# Designing a minibinder against Brugia malayi peroxiredoxin 1

The target is the thioredoxin domain of peroxiredoxin 1 from Brugia malayi.

Target sequence: LGPKNKAPDFSGTAVVNGDFKTISMKDYKGKWLILFFYPLDFTFVCPTEITAFSDRCAEFQKLNTELIACSCDSHFSHLAWIQTPRSEVGGLGDMKIPVLADFNKDIANAFGVLDHETGISYRGLFLIDPSGEIRHSLVNDLSVGRSVDEAFRTLKAFQF

Starting binder sequence: RRYLSLEELVELFAKAMAEYPDPDDRRRFDRQVGLFIRNVLSEEGRRRASALMRELKRRYGVQ

Computed backbone of the complex, before any changes:
């Protein structure tokens, strides 16, 4: 999926403030949404990117924008990762944004980021406007250390 | 906000696994539990979690 396409609808269980909650696309009507995918919980592959988005979510919220992290792991897996402090090897820590579980892989498949051979998602980021249209997307981009700043600048450019 | 103890979390995993009707989903989730145990827990935590997970799987009739 690319720019100017209506974003696929989604609904799923997320970990929100340590609790399981159902979230869906309709919850974000009238707001900008950044939905980003990461491959796997519990790997040493860079929770720093995920936590960087979470730590800076207030900057996006000032621009009427919410963030969701998503992988094809179960919500129980997400909960365990969140409950492991960042000070521990491999820990994610508390998250200020929902961590959406796409265990049946339908969301990753609909957004075109599912690796069908492995059953995990590629890295992907989708900027979705208040009407539900995808305005910007990145797939398989490993933007180390700069992805939050780039997402923020891109958001502002589309909102201008 | 309340954190679950290791034992509570492992029990939640075992209960969740019992609720997956598809064997492929159970295996996939079990692999994720394995990654948690191997990559996140201390050596003592790994031993505790592994022993408890095996006992709870037996109790809930999974695998």
């Amino acid at each position: 999926l690319g720019p100017k396409n209506k974003a696929p609808d989604f609904s799923g269980t997320a970990v929100v403030n340590g609790d399981f909650k159902t979230i869906s696309m309709k919850d974000y009507k009238g707001k900008w949404l950044i939905l980003f995918f990461y491959p796997l919980d519990f790997t040493f592959v860079c929770p720093t990117e995920i936590t960087a988005f979470s730590d800076r979510c207030a900057e996006f919220q000032k621009l009427n924008t919410e963030l969701i992290a998503c992988s094809c792991d179960s919500h129980f897996s997400h909960l365990a990762w969140i409950q492991t402090p960042r000070s521990e090897v491999g820990g994610l820590g508390d998250m200020k944004i929902p961590v959406l579980a796409d265990f049946n892989k339908d969301i990753a498949n609909a957004f075109g980021v599912l690796d069908h051979e492995t059953g995990i998602s590629y890295r992907g980021l989708f900027l979705i406007d208040p009407s539900g249209e995808i305005r910007h997307s990145l797939v398989n981009d490993l933007s180390v250390g700069r992805s939050v700043d780039e997402a923020f600048r891109t958001l502002k450019a589309f909102q201008f | 906000r309340r954190y679950l103890s290791l034992e509570e979390l492992v029990e939640l995993f075992a209960k969740a696994m019992a609720e997956y009707p598809d064997p492929d989903d159970r295996r996939r989730f079990d692999r994720q539990v394995g990654l948690f145990i191997r990559n996140v827990l201390s050596e003592e935590g790994r031993r505790r979690a592994s022993a408890l997970m095996r006992e709870l799987k037996r109790r809930y009739g999974v695998q």

Nothing here is measured: every structure and every effect on binding is a computed prediction.

## Step 1: Leu12→Lys

Would the Leu12→Lys variant outcompete its parent, the best design so far, for the target?

Prediction: Plausibly not; they look evenly matched.

Leu12, in the binder's first helix, rests against target Phe76, whereas lysine only grazes that ring. Close packing from this position therefore seems dispensable. The parent keeps leucine.

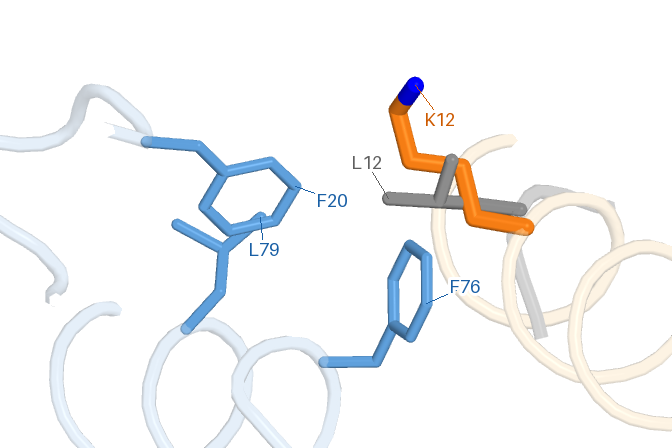
Leu12→Lys near target Phe20, Phe76 and Leu79, with the old side chain gray, the new one orange and target residues blue. Throughout, dashed lines are the polar contacts of just the one model drawn; the text counts only contacts that most of the models share.

## Step 2: Arg28→Trp

Is the Arg28→Trp variant worse at binding the target than the parent?

Prediction: Yes, it is worse.

From the second helix, Arg28 hydrogen-bonds to the backbone of target Cys72 and Phe103, despite lying near the like-charged Lys105. Tryptophan touches target Phe103, Gly119 and Ile120 but makes neither bond, and binder Asn39 loses contact with target Phe44. Extra nonpolar surface apparently cannot replace the polar anchoring. Arginine stays.

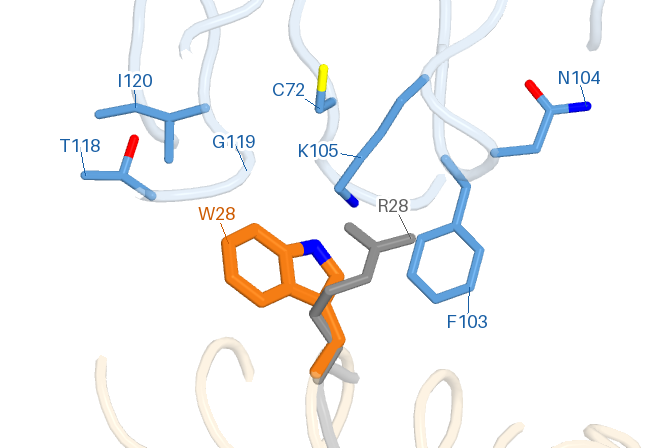
Arg28→Trp with target Cys72, Phe103, Lys105, Gly119 and Ile120.

## Step 3: Asn39→Phe

Any binding penalty from Asn39→Phe?

Prediction: Yes, a large penalty.

Asn39, in the second helix, hydrogen-bonds to the backbone of target Phe42 and lies against Phe44. Phenylalanine cannot form that bond and only brushes target Phe42 and Val89, while binder Leu35 loses its contact with Phe42. Even among aromatic neighbors, this spot seems to need a small polar group. Asparagine is retained.

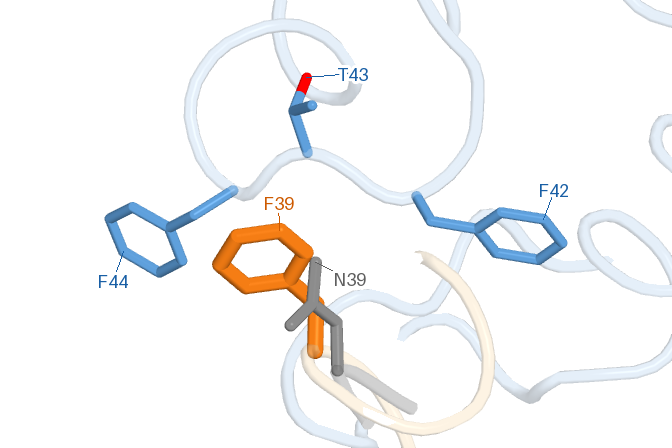
Asn39→Phe beside target Phe42, Thr43 and Phe44.

## Step 4: Arg1→Gly

Evaluate Arg1→Gly: better binder, worse binder, or equivalent?

Prediction: Equivalent.

At the binder's N-terminus, Arg1 lies against target Asn17 and Gly18. Glycine instead makes a backbone-to-backbone hydrogen bond with Asn17, and binder residues 28, 29 and 39 shed some packing. The changes may offset each other, or simply matter little. The parent is unchanged.

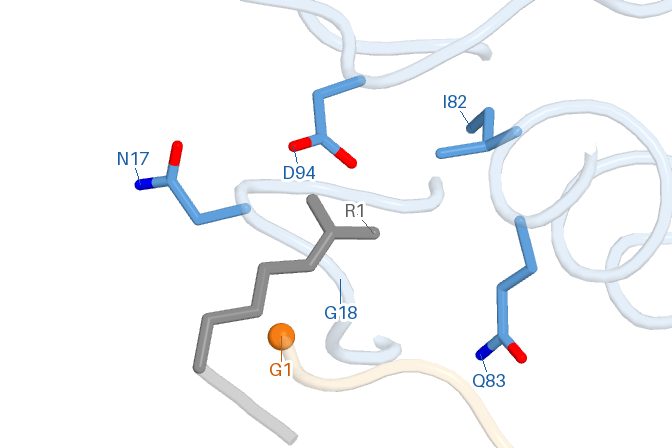
Arg1→Gly near target Asn17, Gly18, Gln83 and Asp94.

## Step 5: Ala16→Met and Gln32→Glu

True or false: the variant with Ala16→Met and Gln32→Glu binds the target less tightly than the parent does.

Prediction: True, it binds much less tightly.

In the first helix, Met16 touches target Phe76, as alanine does. In the second, Gln32 hydrogen-bonds to target Asp73 and Ser77, whereas glutamate bonds to the side chain and backbone of Ser74 and brings a negative charge close to Asp73. Crowding at position 16 or repulsion at 32 could be responsible, but this step cannot separate them. The pair is dropped.

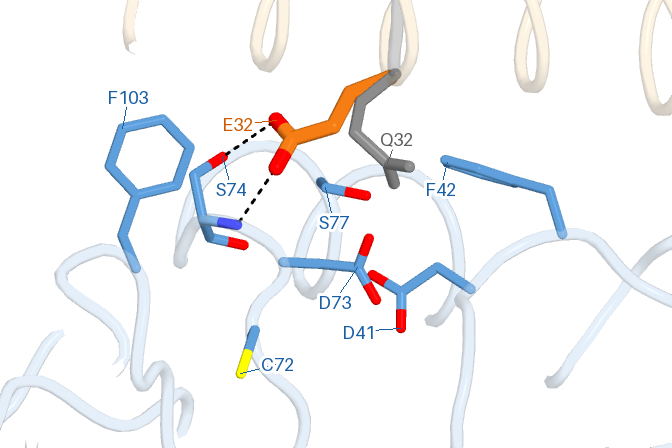
Gln32→Glu with target Asp73, Ser74 and Ser77.

## Step 6: Leu4→Ser and Phe13→Val

For the variant with Leu4→Ser and Phe13→Val, indicate the direction of any change in binding.

Prediction: Steeply downward: binding deteriorates.

Leu4, in the N-terminal loop, lies against target Gln83 and forms a backbone hydrogen bond with it. Phe13, in the first helix, covers target Phe76 and Ala80. The variant has no reliably modelled placement, so its contacts are unknown. Both substitutions remove hydrophobic bulk, a plausible cause, though their shares are unclear. Neither is kept.

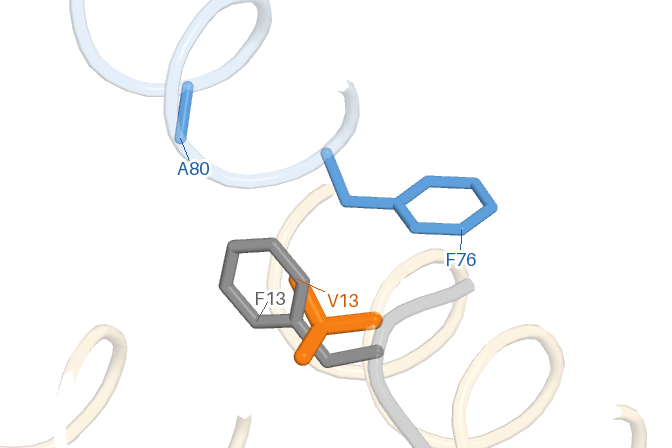
Phe13→Val with target Phe76 and Ala80.

## Step 7: Ala16→Leu and Val40→Trp

Would the variant with Ala16→Leu and Val40→Trp outcompete the parent for the target?

Prediction: No, plausibly it would lose by a wide margin.

Leu16 reaches target Ser77 as well as Phe76. In the second helix, Val40 sits against target Phe42 and Thr84, but tryptophan meets Phe44, Val89 and Gly90 instead. The binder shifts, breaking the hydrogen bonds from its Tyr3 to target Asp94 and from its Leu4 to target Gln83. One or both side chains may be too large for the original fit. Both are discarded.

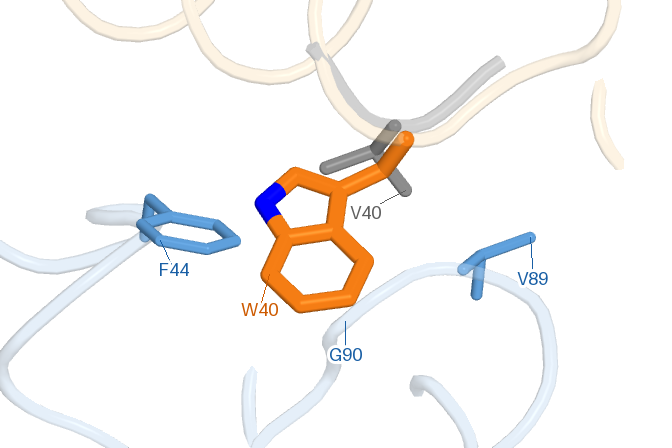
Val40→Trp near target Phe44, Val89 and Gly90, with the old binder superimposed on the new pose.

## Step 8: Phe36→Tyr

Is the Phe36→Tyr variant worse at binding the target than the parent?

Prediction: No, it is better.

In the second helix, both rings contact target Phe42 and Ala80. Tyrosine preserves this packing and adds a hydroxyl, but no new hydrogen bond appears, so the contacts leave the gain unexplained. This variant becomes the parent.

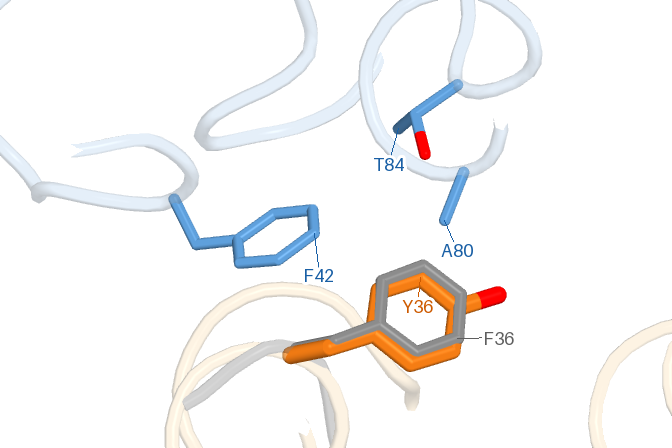
Phe36→Tyr with target Phe42, Ala80 and Thr84.

## Step 9: Gln32→Glu and Val40→Ile

Any binding penalty from Gln32→Glu together with Val40→Ile?

Prediction: None; it's a bonus.

Glu32 again trades a hydrogen bond to target Asp73 for bonds to the side chain and backbone of Ser74, despite the nearby like charge. Ile40, just one carbon larger than valine, keeps target Phe42 and Thr84 and also reaches Gly90. Either could supply the gain, and both enter the parent.

Since glutamate is acceptable here, Met16 becomes the likelier culprit in step 5, although the backgrounds differ.

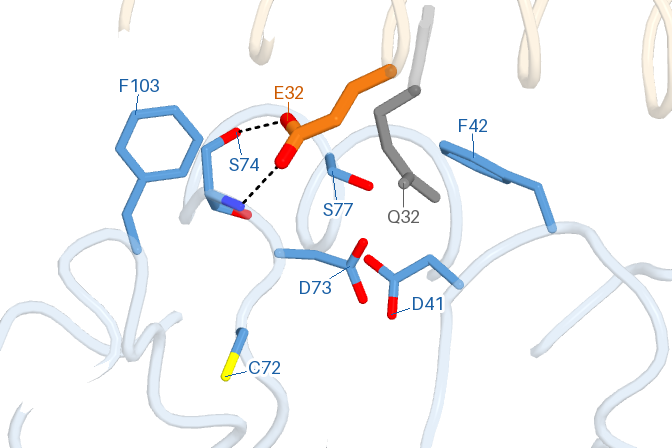
Gln32→Glu with target Asp73, Ser74 and Ser77.

## Step 10: Asp25→Trp and Leu35→Asp

Evaluate Asp25→Trp with Leu35→Asp: better binder, worse binder, or equivalent?

Prediction: Worse binder.

Both positions lie in the second helix. Trp25 touches target Phe103, as aspartate does, while Asp35 gives up leucine's contact with target Phe42 and finds no lasting partner. Binder Phe13 also loses target Ala80, and binder Tyr20 loses Phe103. A charge is a poor match for an aromatic face, which may implicate Asp35, but tryptophan could contribute too. The parent stands.

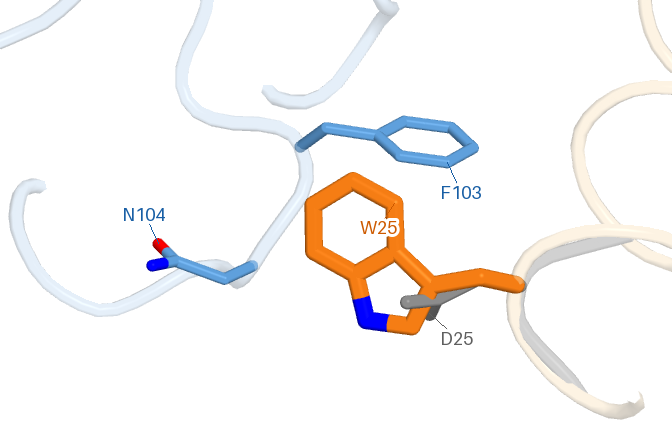
Asp25→Trp beside target Phe103 and Asn104.

## Step 11: Arg28→Ile

True or false: the Arg28→Ile variant binds the target less tightly than the parent does.

Prediction: True, it binds less tightly.

Isoleucine still touches target Phe103 but cannot hydrogen-bond to its backbone. Removing the positive charge near target Lys105 does not make up the difference, nor does a new salt bridge from binder Arg31 to target Asp73. As with tryptophan, nonpolar contact seems insufficient here. Arg28 remains.

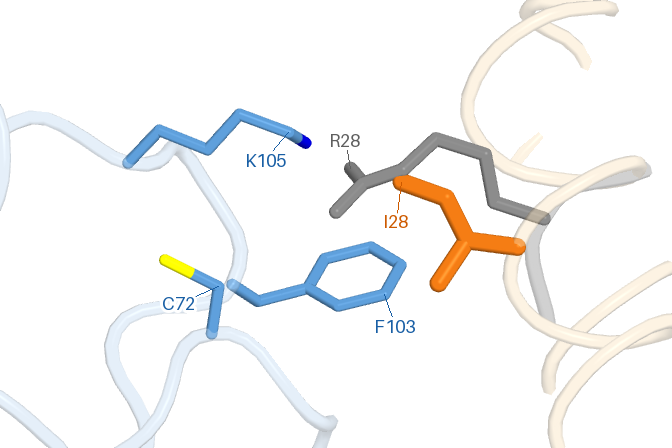
Arg28→Ile with target Cys72, Phe103 and Lys105.

## Step 12: Leu9→Gln and Ala16→Lys

For the variant with Leu9→Gln and Ala16→Lys, indicate the direction of any change in binding.

Prediction: Sharply downward: binding deteriorates.

In the first helix, Gln9 keeps leucine's contact with target Ala80 and adds a hydrogen bond to Gln83, but binder Leu4 loses its backbone bond to that same residue. Lys16 puts a long, charged side chain against target Phe76. Either substitution may disturb a largely nonpolar fit, and neither is carried forward.

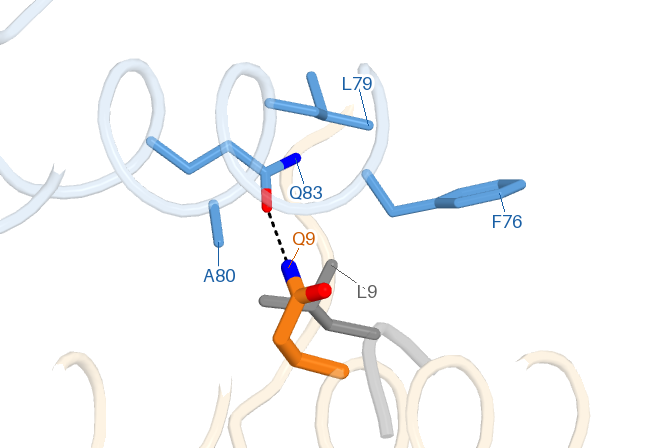
Leu9→Gln near target Phe76, Leu79, Ala80 and Gln83.

## Step 13: Ala16→Ser

Would the Ala16→Ser variant outcompete the parent for the target?

Prediction: No, plausibly it would lose.

Serine touches target Phe76 just as alanine does, but its hydroxyl gains no hydrogen bond to the target. It also favors helices less. Together with the methionine, leucine and lysine variants, this suggests a site suited to something both small and nonpolar, though only serine is tested alone. Alanine stays.

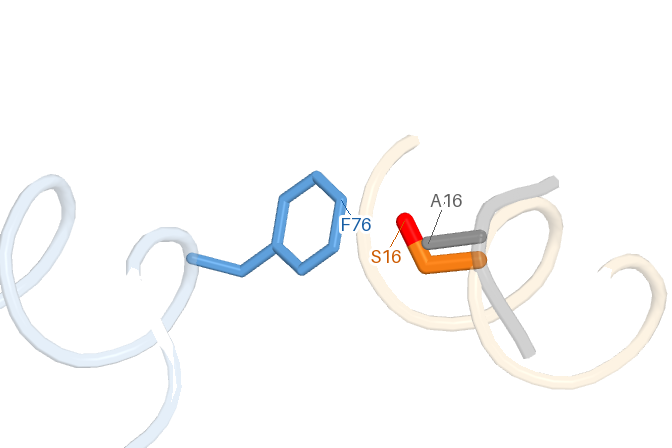
Ala16→Ser against target Phe76.

## Step 14: Leu12→Tyr

Is the Leu12→Tyr variant worse at binding the target than the parent?

Prediction: Yes, it is worse.

In this parent, Leu12 touches target Phe20 and Phe76. Tyrosine exchanges Phe20 for Leu79 and hydrogen-bonds to the backbone of Phe76, while binder Tyr3 loses its bond to target Asp94. Since flexible lysine is tolerated, the rigid ring may be what unsettles neighboring contacts. Leucine is kept.

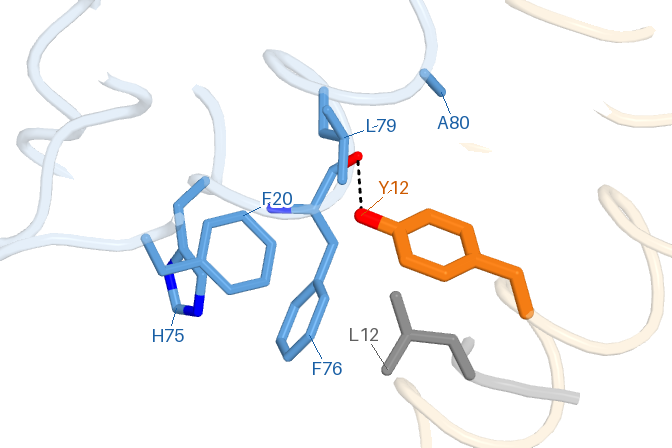
Leu12→Tyr with target Phe20, Phe76 and Leu79.

## Step 15: Leu9→Tyr and Arg28→Ala

Any binding penalty from Leu9→Tyr together with Arg28→Ala?

Prediction: Yes, a heavy penalty.

Tyr9 keeps contact with target Ala80, hydrogen-bonds to its backbone and reaches Gln83. Ala28 still touches target Phe103 but forfeits arginine's hydrogen bond. That loss echoes the other nonpolar replacements at position 28, although tyrosine's bulk may also cost something. Both substitutions are set aside.

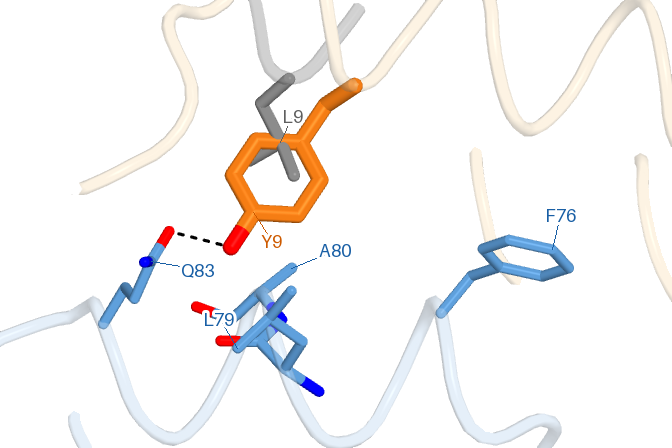
Leu9→Tyr near target Phe76, Leu79, Ala80 and Gln83.

## Step 16: Arg28→Asp

Evaluate Arg28→Asp: better binder, worse binder, or equivalent?

Prediction: Equivalent.

Aspartate also gives up the hydrogen bond to target Phe103, but it turns the like-charge encounter with Lys105 into a salt bridge. Binder Arg31 meanwhile bonds to the backbone of target Thr118. New polar links plausibly compensate for the old one, suggesting that position 28 needs a polar partner on the target more than a particular charge. The parent keeps arginine.

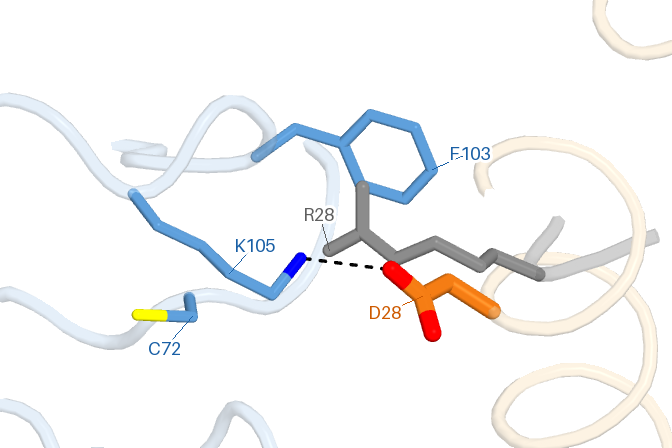
Arg28→Asp with target Cys72, Phe103 and Lys105.

## Step 17: Phe29→Leu

True or false: the Phe29→Leu variant binds the target less tightly than the parent does.

Prediction: False; it binds more tightly.

In the parent's second helix, Phe29 contacts target Ser74 and Phe76, whereas leucine touches Phe76 and Phe103. Binder Tyr20 now reaches target Phe76, and binder Phe13 and Glu32 reach Ser77. The smaller hydrophobic side chain may let its neighbors settle closer. The substitution is adopted.

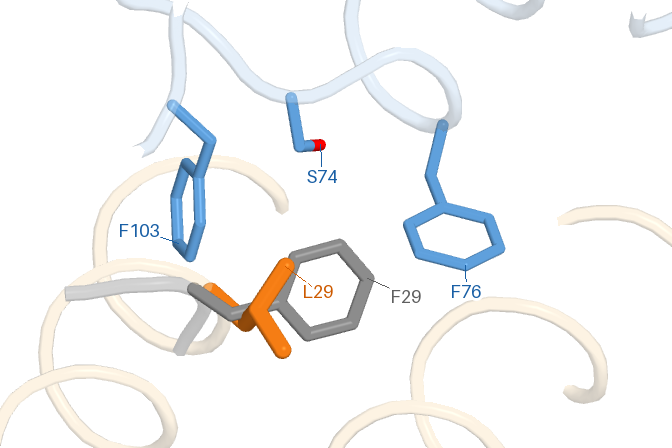
Phe29→Leu among target Ser74, Phe76 and Phe103.

## The final design

The best design overall carries Phe29→Leu, Gln32→Glu, Phe36→Tyr and Val40→Ile. Its interface is modelled with confidence, and it is predicted to bind far better than the starting design.

Final binder sequence: RRYLSLEELVELFAKAMAEYPDPDDRRRLDREVGLYIRNILSEEGRRRASALMRELKRRYGVQ

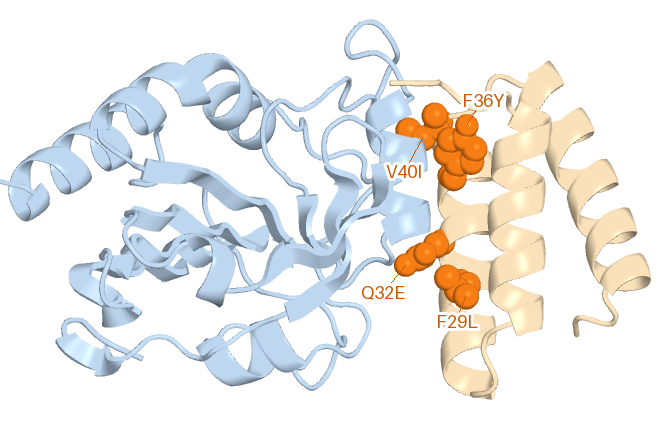
The whole final complex, with the target pale blue, the binder pale orange and side chains that differ from the start as orange spheres.

## What this target wants from a binder

The predictions favor closely fitted nonpolar side chains around target Phe76, Ala80 and Phe103. Binder Leu9, Phe13, Ala16, Tyr20 and Leu29 cover this surface, with alanine preferred to serine at 16 and leucine to phenylalanine at 29. Around target Phe42, they favor Leu35, Tyr36 and a medium-sized branched residue such as Ile40.

Polar anchors complete the modelled interface. Binder Asn39 bonds to the backbone of target Phe42, and Glu32 to target Ser74. Position 28 works with arginine bonding to the target backbone or aspartate pairing with target Lys105. Binder Tyr3 and Leu4 secure the N-terminal loop to target Asp94 and Gln83, while the side chain at position 1 seems dispensable.

The predictions disfavor nonpolar residues at 28, phenylalanine at 39 and tyrosine at 12. Evidence from paired substitutions also cautions, less firmly, against enlarging 16, shrinking 4 and 13, putting glutamine or tyrosine at 9, aspartate at 35, or tryptophan at 25 or 40. Overall, they favor modest adjustments of shape that preserve or replace the polar anchors.